# Designing a Minibinder for a Rieske Domain

Target, a Rieske domain-containing protein from Gemmatimonadota: MRWRRNYDMVDQNQSHVWTRVAGLDQCAPGNLLGVEADGLRIVLANVDGTIYALEDQCSHQDLPLSDGYLEDDQVECIYHGARFDACTGTATALPGIKPVTTFNVDIRGGDIYVEIAG

Starting minibinder, 89 residues: QVVFDDRGFIPPDELTFVSDPAEAVRLIRAAAKALAGREEGALVVKYRDEDGVEMTSSNRPRSLSDEQVERFLELAEAGRILAIQVRLQ

The site centres on a target strand running through Leu32, Leu33, Gly34 and Val35, which pairs with binder strand 2 through backbone hydrogen bonds. Nearby, the target's acidic Asp67 and Glu71 meet basic binder residues.

All structures and outcomes here are computed predictions, not experimental measurements. Each variant mutates the template, meaning the best binder design so far.

## 1. Met55→Arg

Problem: Explain whether Met55→Arg gains or loses predicted affinity compared with the template.

Solution: It loses much predicted affinity, and the template stays. Binder Met55, on strand 2, rests against target Leu33 and Val35. The variant has no reliable pose, plausibly because a charge suits this hydrophobic patch poorly.

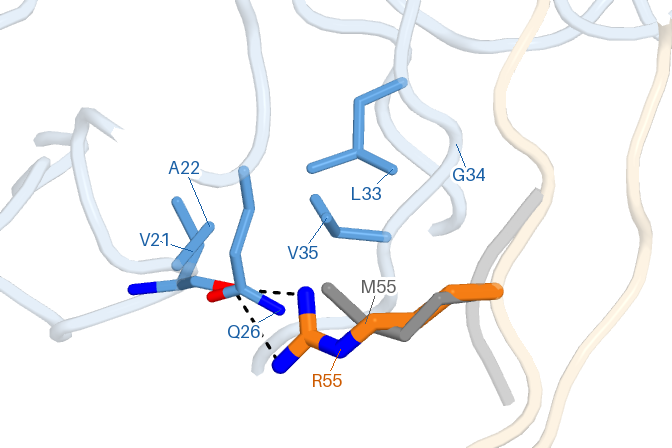
Met55→Arg (old side chain gray, new orange) near target Val21, Leu33 and Val35 (blue). Throughout, dashed lines are the polar contacts of just the one model drawn; the description keeps to bonds found in a majority of the models.

## 2. Met55→Gln, Ser57→Leu, Ser58→Tyr

Problem: For Met55→Gln, Ser57→Leu and Ser58→Tyr together, indicate the direction of any predicted change in binding.

Solution: Downward: predicted binding deteriorates sharply, and all are discarded. On strand 2, Met55 covers target Leu33 and Val35, Ser57 grazes target Leu32 and Leu33, and Ser58 hydrogen-bonds to the target backbone at Leu32 and Gly68. The variant cannot be placed confidently. Added polarity or bulk could be responsible.

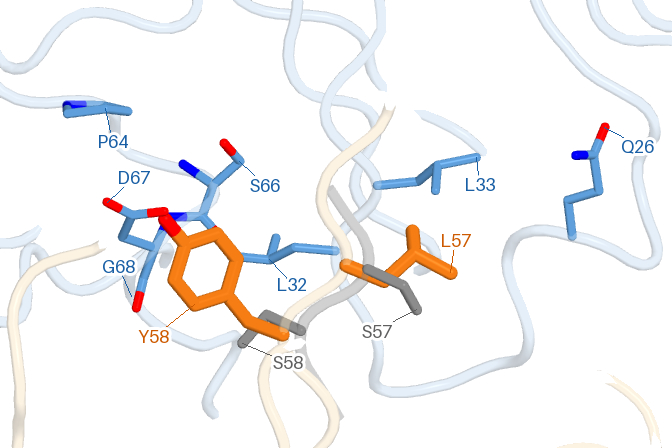
Ser58→Tyr and Ser57→Leu, overlaid on the template's pose, near target Leu32, Leu33 and Gly68.

## 3. Ser57→Met

Problem: Is the Ser57→Met variant predicted to be a poorer or better binder than the template?

Solution: It is a poorer binder in the prediction, so serine stays. This strand 2 residue only brushes target Leu32 and Leu33. Methionine may be too long for the space, but the uncertain pose leaves that unconfirmed.

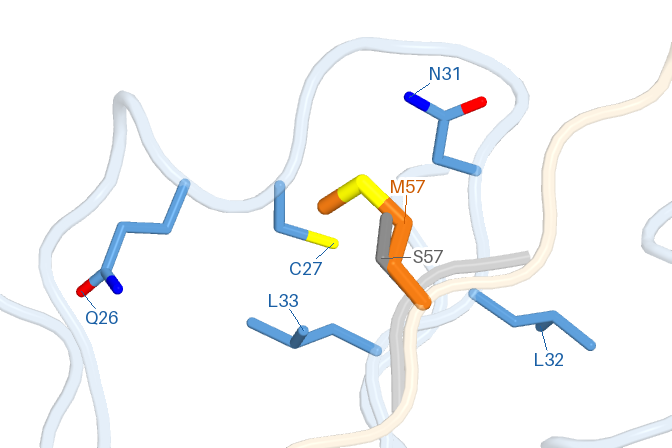
Ser57→Met near target Gln26, Leu32 and Leu33.

## 4. Met55→Leu, Ser58→Leu, Asn59→Ser

Problem: Say what Met55→Leu, Ser58→Leu and Asn59→Ser do to the modelled interaction.

Solution: They greatly loosen the modelled interaction and are dropped. Along strand 2, they reshape the side chain facing target Leu33 and Val35, remove the hydroxyl bonded to target Gly68, and remove the amide that meets target Asn31. No dependable pose emerges, and the effects cannot be separated.

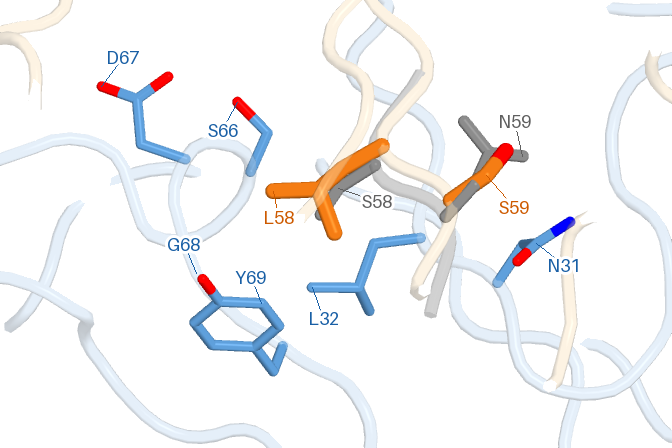
Ser58→Leu and Asn59→Ser near target Asn31, Leu32 and Gly68.

## 5. Ser63→Arg

Problem: Explain whether Ser63→Arg gains or loses predicted affinity.

Solution: It gains predicted affinity, and the variant becomes the template. This loop position gives up a hydrogen bond to the backbone of target Pro29 but keeps its packing against target Gly30 and its backbone bond to target Asn31. No new contact explains the gain, though attraction to nearby target acids might contribute.

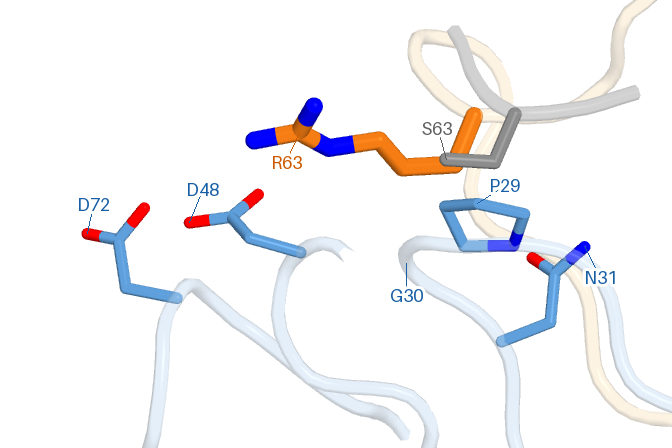
Ser63→Arg near target Pro29, Gly30, Asn31, Asp48 and Asp72.

## 6. Arg71→Ala

Problem: For Arg71→Ala, indicate the direction of any predicted change in binding.

Solution: Downward: predicted binding deteriorates greatly, so arginine stays. Binder Arg71, on helix 2, lies against target Asp25 and forms a salt bridge with it. Alanine, short and neutral, makes no lasting contact, suggesting that reach and charge matter here.

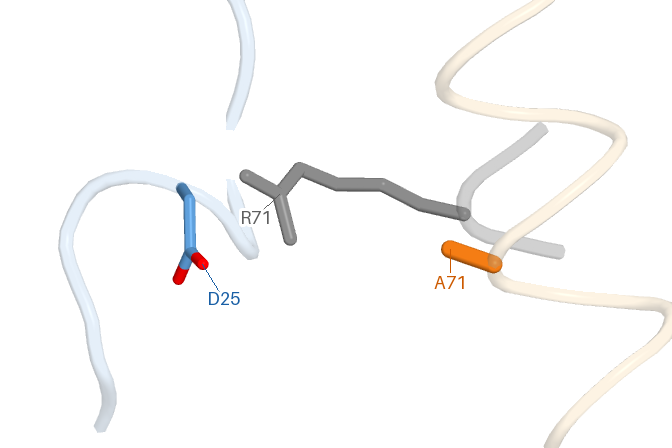
Arg71→Ala near target Asp25.

## 7. Arg62→Val

Problem: Is the Arg62→Val variant predicted to be a poorer or better binder than the template?

Solution: It is predicted to be far poorer and is discarded. Loop residue Arg62 forms a salt bridge with target Glu71, which valine cannot replace. Binder Arg60 also loses its bridge to that glutamate, so the mutation may unsettle the surrounding loop.

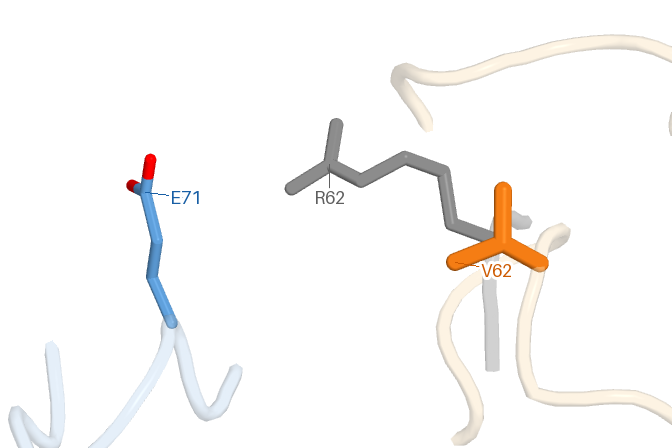
Arg62→Val near target Glu71.

## 8. Glu54→Leu

Problem: Say what Glu54→Leu does to the modelled interaction.

Solution: It tightens the modelled interaction and joins the template. On strand 2, glutamate skims target Gly34, while leucine lightly touches target Val35 as well. Binder Val53 loses its packing against target Glu36. These contacts hardly explain the gain, but shedding a negative charge may help against an acidic target.

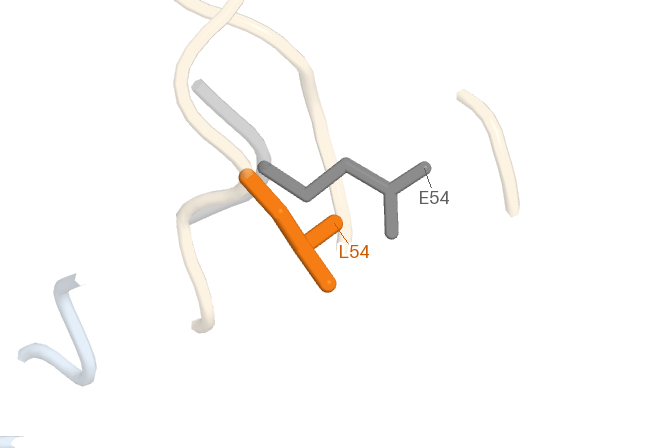
Glu54→Leu, with no target residue close enough to be drawn.

## 9. Tyr47→Gln

Problem: Explain whether Tyr47→Gln gains or loses predicted affinity.

Solution: It loses much predicted affinity, so tyrosine stays. Tyr47, on strand 1, hydrogen-bonds to target Gln26. Glutamine holds no stable contact, perhaps because it is shorter. Regained packing of binder Val53 on target Glu36, and binder Ser58 on target Leu32, does not compensate.

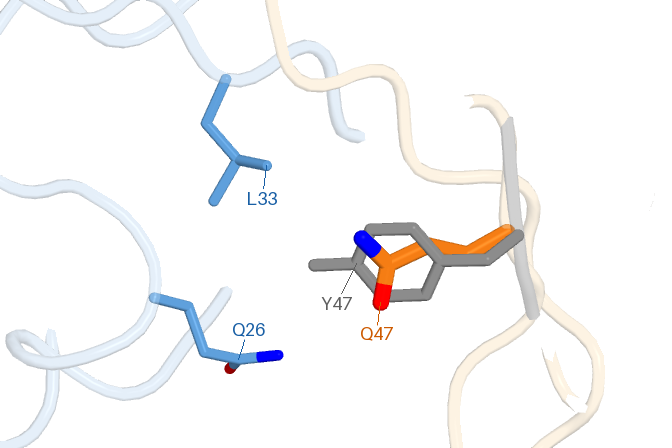
Tyr47→Gln near target Gln26 and Leu33.

## 10. Ser58→Arg, Arg71→Glu, Gln85→His

Problem: For Ser58→Arg, Arg71→Glu and Gln85→His together, indicate the direction of any predicted change in binding.

Solution: Downward: predicted binding falls steeply, and the template stands. Binder Ser58 bonds to target Leu32 and Gly68, Arg71 now only grazes target Asp25, and Gln85, on strand 3, brushes target Ile78. The variant's pose is unresolved. Crowding at 58 and charge repulsion at 71 are plausible, but neither is isolated.

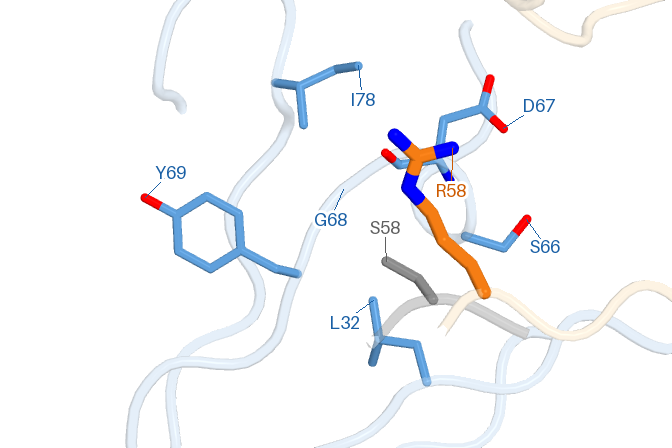
Ser58→Arg near target Leu32, Asp67 and Gly68.

## 11. Met55→Arg

Problem: With Arg63 and Leu54 now in the template, is the Met55→Arg variant predicted to be a poorer or better binder?

Solution: It is again predicted to be far poorer, and methionine stays. Its packing against target Leu33 and Val35 gives way to an uncertain pose. The gains elsewhere apparently cannot offset a charge on this patch.

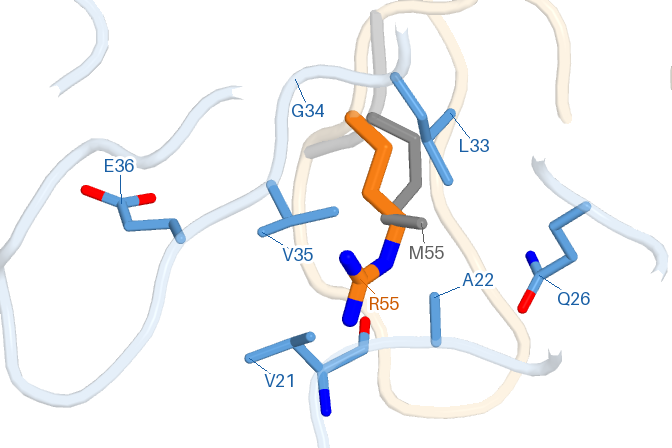
Met55→Arg, overlaid on the template's pose, near target Leu33 and Val35.

## 12. Met55→Val

Problem: Say what Met55→Val does to the modelled interaction.

Solution: Nothing notable; the modelled interaction holds, and the template keeps methionine. Valine still meets target Leu33 but no longer packs against Val35. Meanwhile, binder Pro12 settles against target Ile78, and binder Arg71 hydrogen-bonds to the backbone of target Asp25. A smaller hydrophobic residue seems adequate, possibly helped by these additions.

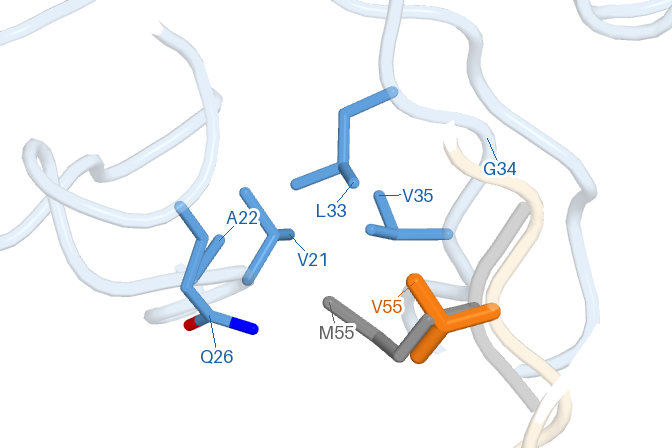
Met55→Val near target Leu33 and Val35.

## 13. Ile28→Leu, Val44→Leu, Phe72→Asn

Problem: Explain whether the variant with Ile28→Leu, Val44→Leu and Phe72→Asn gains or loses predicted affinity.

Solution: It gains predicted affinity, and all three mutations enter the template. On strand 1, Val44 scarcely reaches target Asp67, whereas the longer leucine packs against it. Binder positions 28 (helix 1) and 72 (helix 2) lack persistent target contacts before and after, although neighbouring Arg71 gains a hydrogen bond to the backbone of target Asp25. Leu44 offers the most direct explanation, but it is not tested alone.

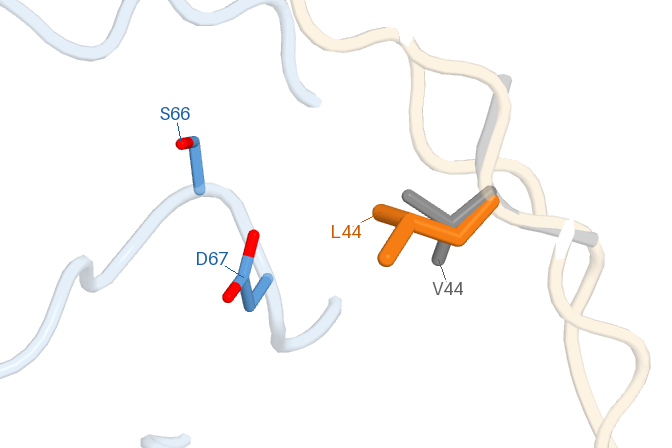
Val44→Leu near target Ser66 and Asp67.

## 14. Ser58→Thr

Problem: For Ser58→Thr, indicate the direction of any predicted change in binding.

Solution: Downward: predicted binding deteriorates, so serine stays. Threonine preserves strand pairing with target Leu32, but its other hydrogen bond moves from the backbone of target Gly68 to that of Ser66. Binder Arg63 also loses its backbone bond to target Asn31. Even one extra methyl group appears to disturb the fit.

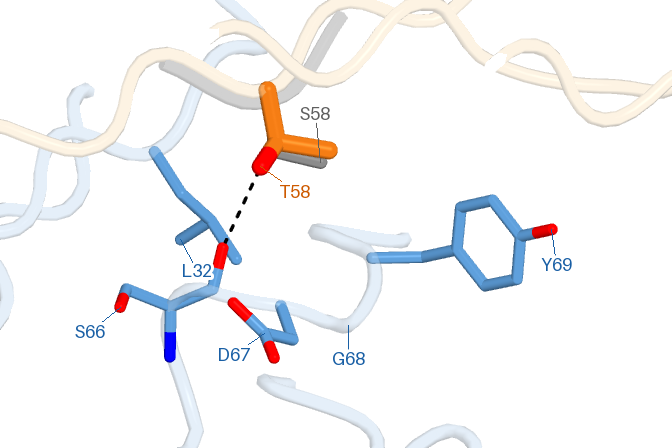
Ser58→Thr near target Leu32, Ser66 and Gly68.

## 15. Leu44→Lys, Thr56→Ile, Arg63→Val

Problem: Is the variant with Leu44→Lys, Thr56→Ile and Arg63→Val predicted to be a poorer or better binder than the template?

Solution: It is predicted to be far poorer and is dropped. In the template, Leu44 contacts target Asp67, Thr56 on strand 2 pairs with target Gly34 and rests on target Ser66, and Arg63 meets target Gly30 and Asn31. With all three changed and no trustworthy pose, the cause remains open.

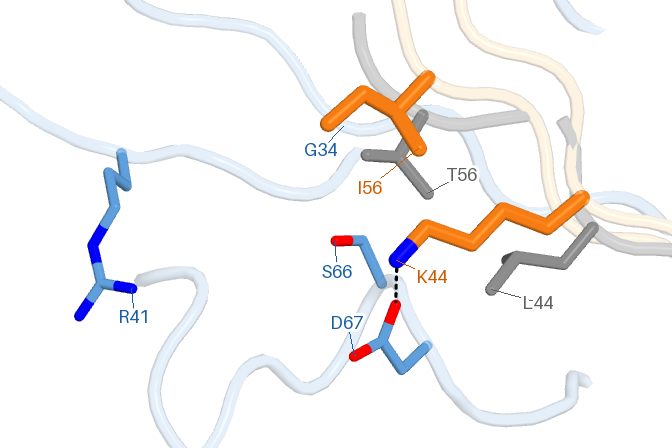
Thr56→Ile and Leu44→Lys near target Gly34, Ser66 and Asp67.

## 16. Val53→Ile, Leu54→Ala, Met55→Gly

Problem: Say what Val53→Ile, Leu54→Ala and Met55→Gly do to the modelled interaction.

Solution: They loosen the modelled interaction severely, and none is kept. Binder Val53 skims target Glu36 and Arg41, the backbone of Leu54 bonds to target Arg41, and Met55 covers the hydrophobic patch. The variant lacks a reliable pose. Glycine may expose that patch and destabilize strand 2, though its share of the loss is unknown.

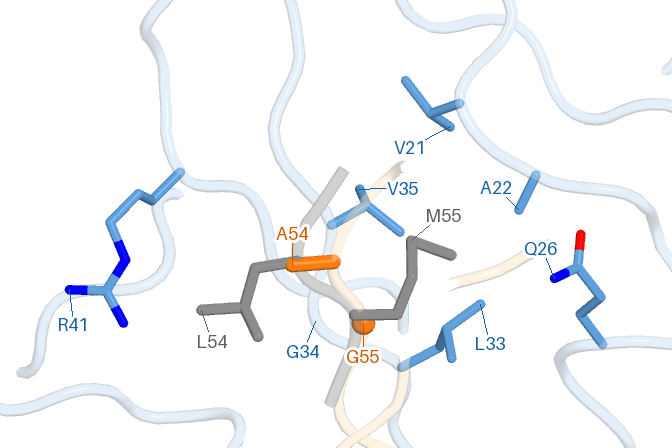
Met55→Gly and Leu54→Ala near target Leu33, Val35 and Arg41.

## 17. Met55→Ser

Problem: Explain whether Met55→Ser gains or loses predicted affinity.

Solution: It loses much predicted affinity, and methionine stays. The variant cannot be placed with confidence. Small, polar serine probably cannot replace methionine's packing on target Leu33 and Val35, which hydrophobic valine partly preserves.

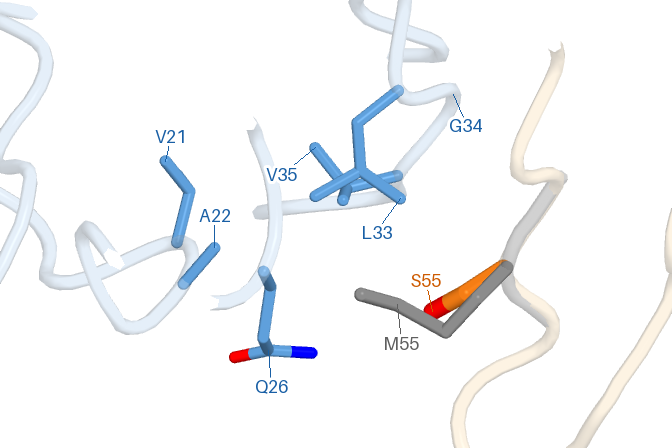
Met55→Ser near target Leu33 and Val35.

## What the predictions favor

The best design overall: QVVFDDRGFIPPDELTFVSDPAEAVRLLRAAAKALAGREEGALLVKYRDEDGVLMTSSNRPRRLSDEQVERNLELAEAGRILAIQVRLQ

It carries Ile28→Leu, Val44→Leu, Glu54→Leu, Ser63→Arg and Phe72→Asn. It is predicted to bind far better than the starting design, through a confidently modelled interface.

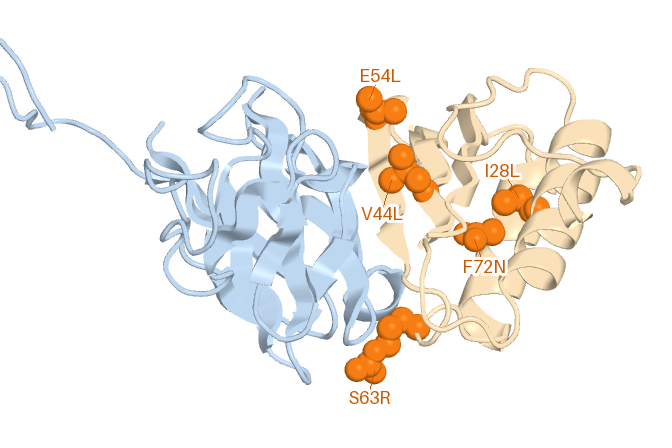
The final complex, with the target pale blue, the binder pale orange and side chains that differ from the start as orange spheres.

The predictions favor a binder strand that pairs through Thr56 and Ser58 with target Gly34 and Leu32. Along it, they prefer leucine over glutamate at 54, hydrophobic methionine or valine at 55, and a small serine at 58.

Around that strand, binder Leu44, Lys46 and Arg87 engage target Asp67, binder Asn59 and Arg63 meet target Asn31, and binder Arg60 bridges to target Glu71. The predictions also favor binder Arg71 near target Asp25, along with binder Tyr47 and Arg62, although these last two are not among the final model's main contacts.

The changes to avoid, by these predictions, are arginine or serine at binder position 55, extra bulk at 57 or 58, and shorter replacements for Tyr47, Arg62 or Arg71.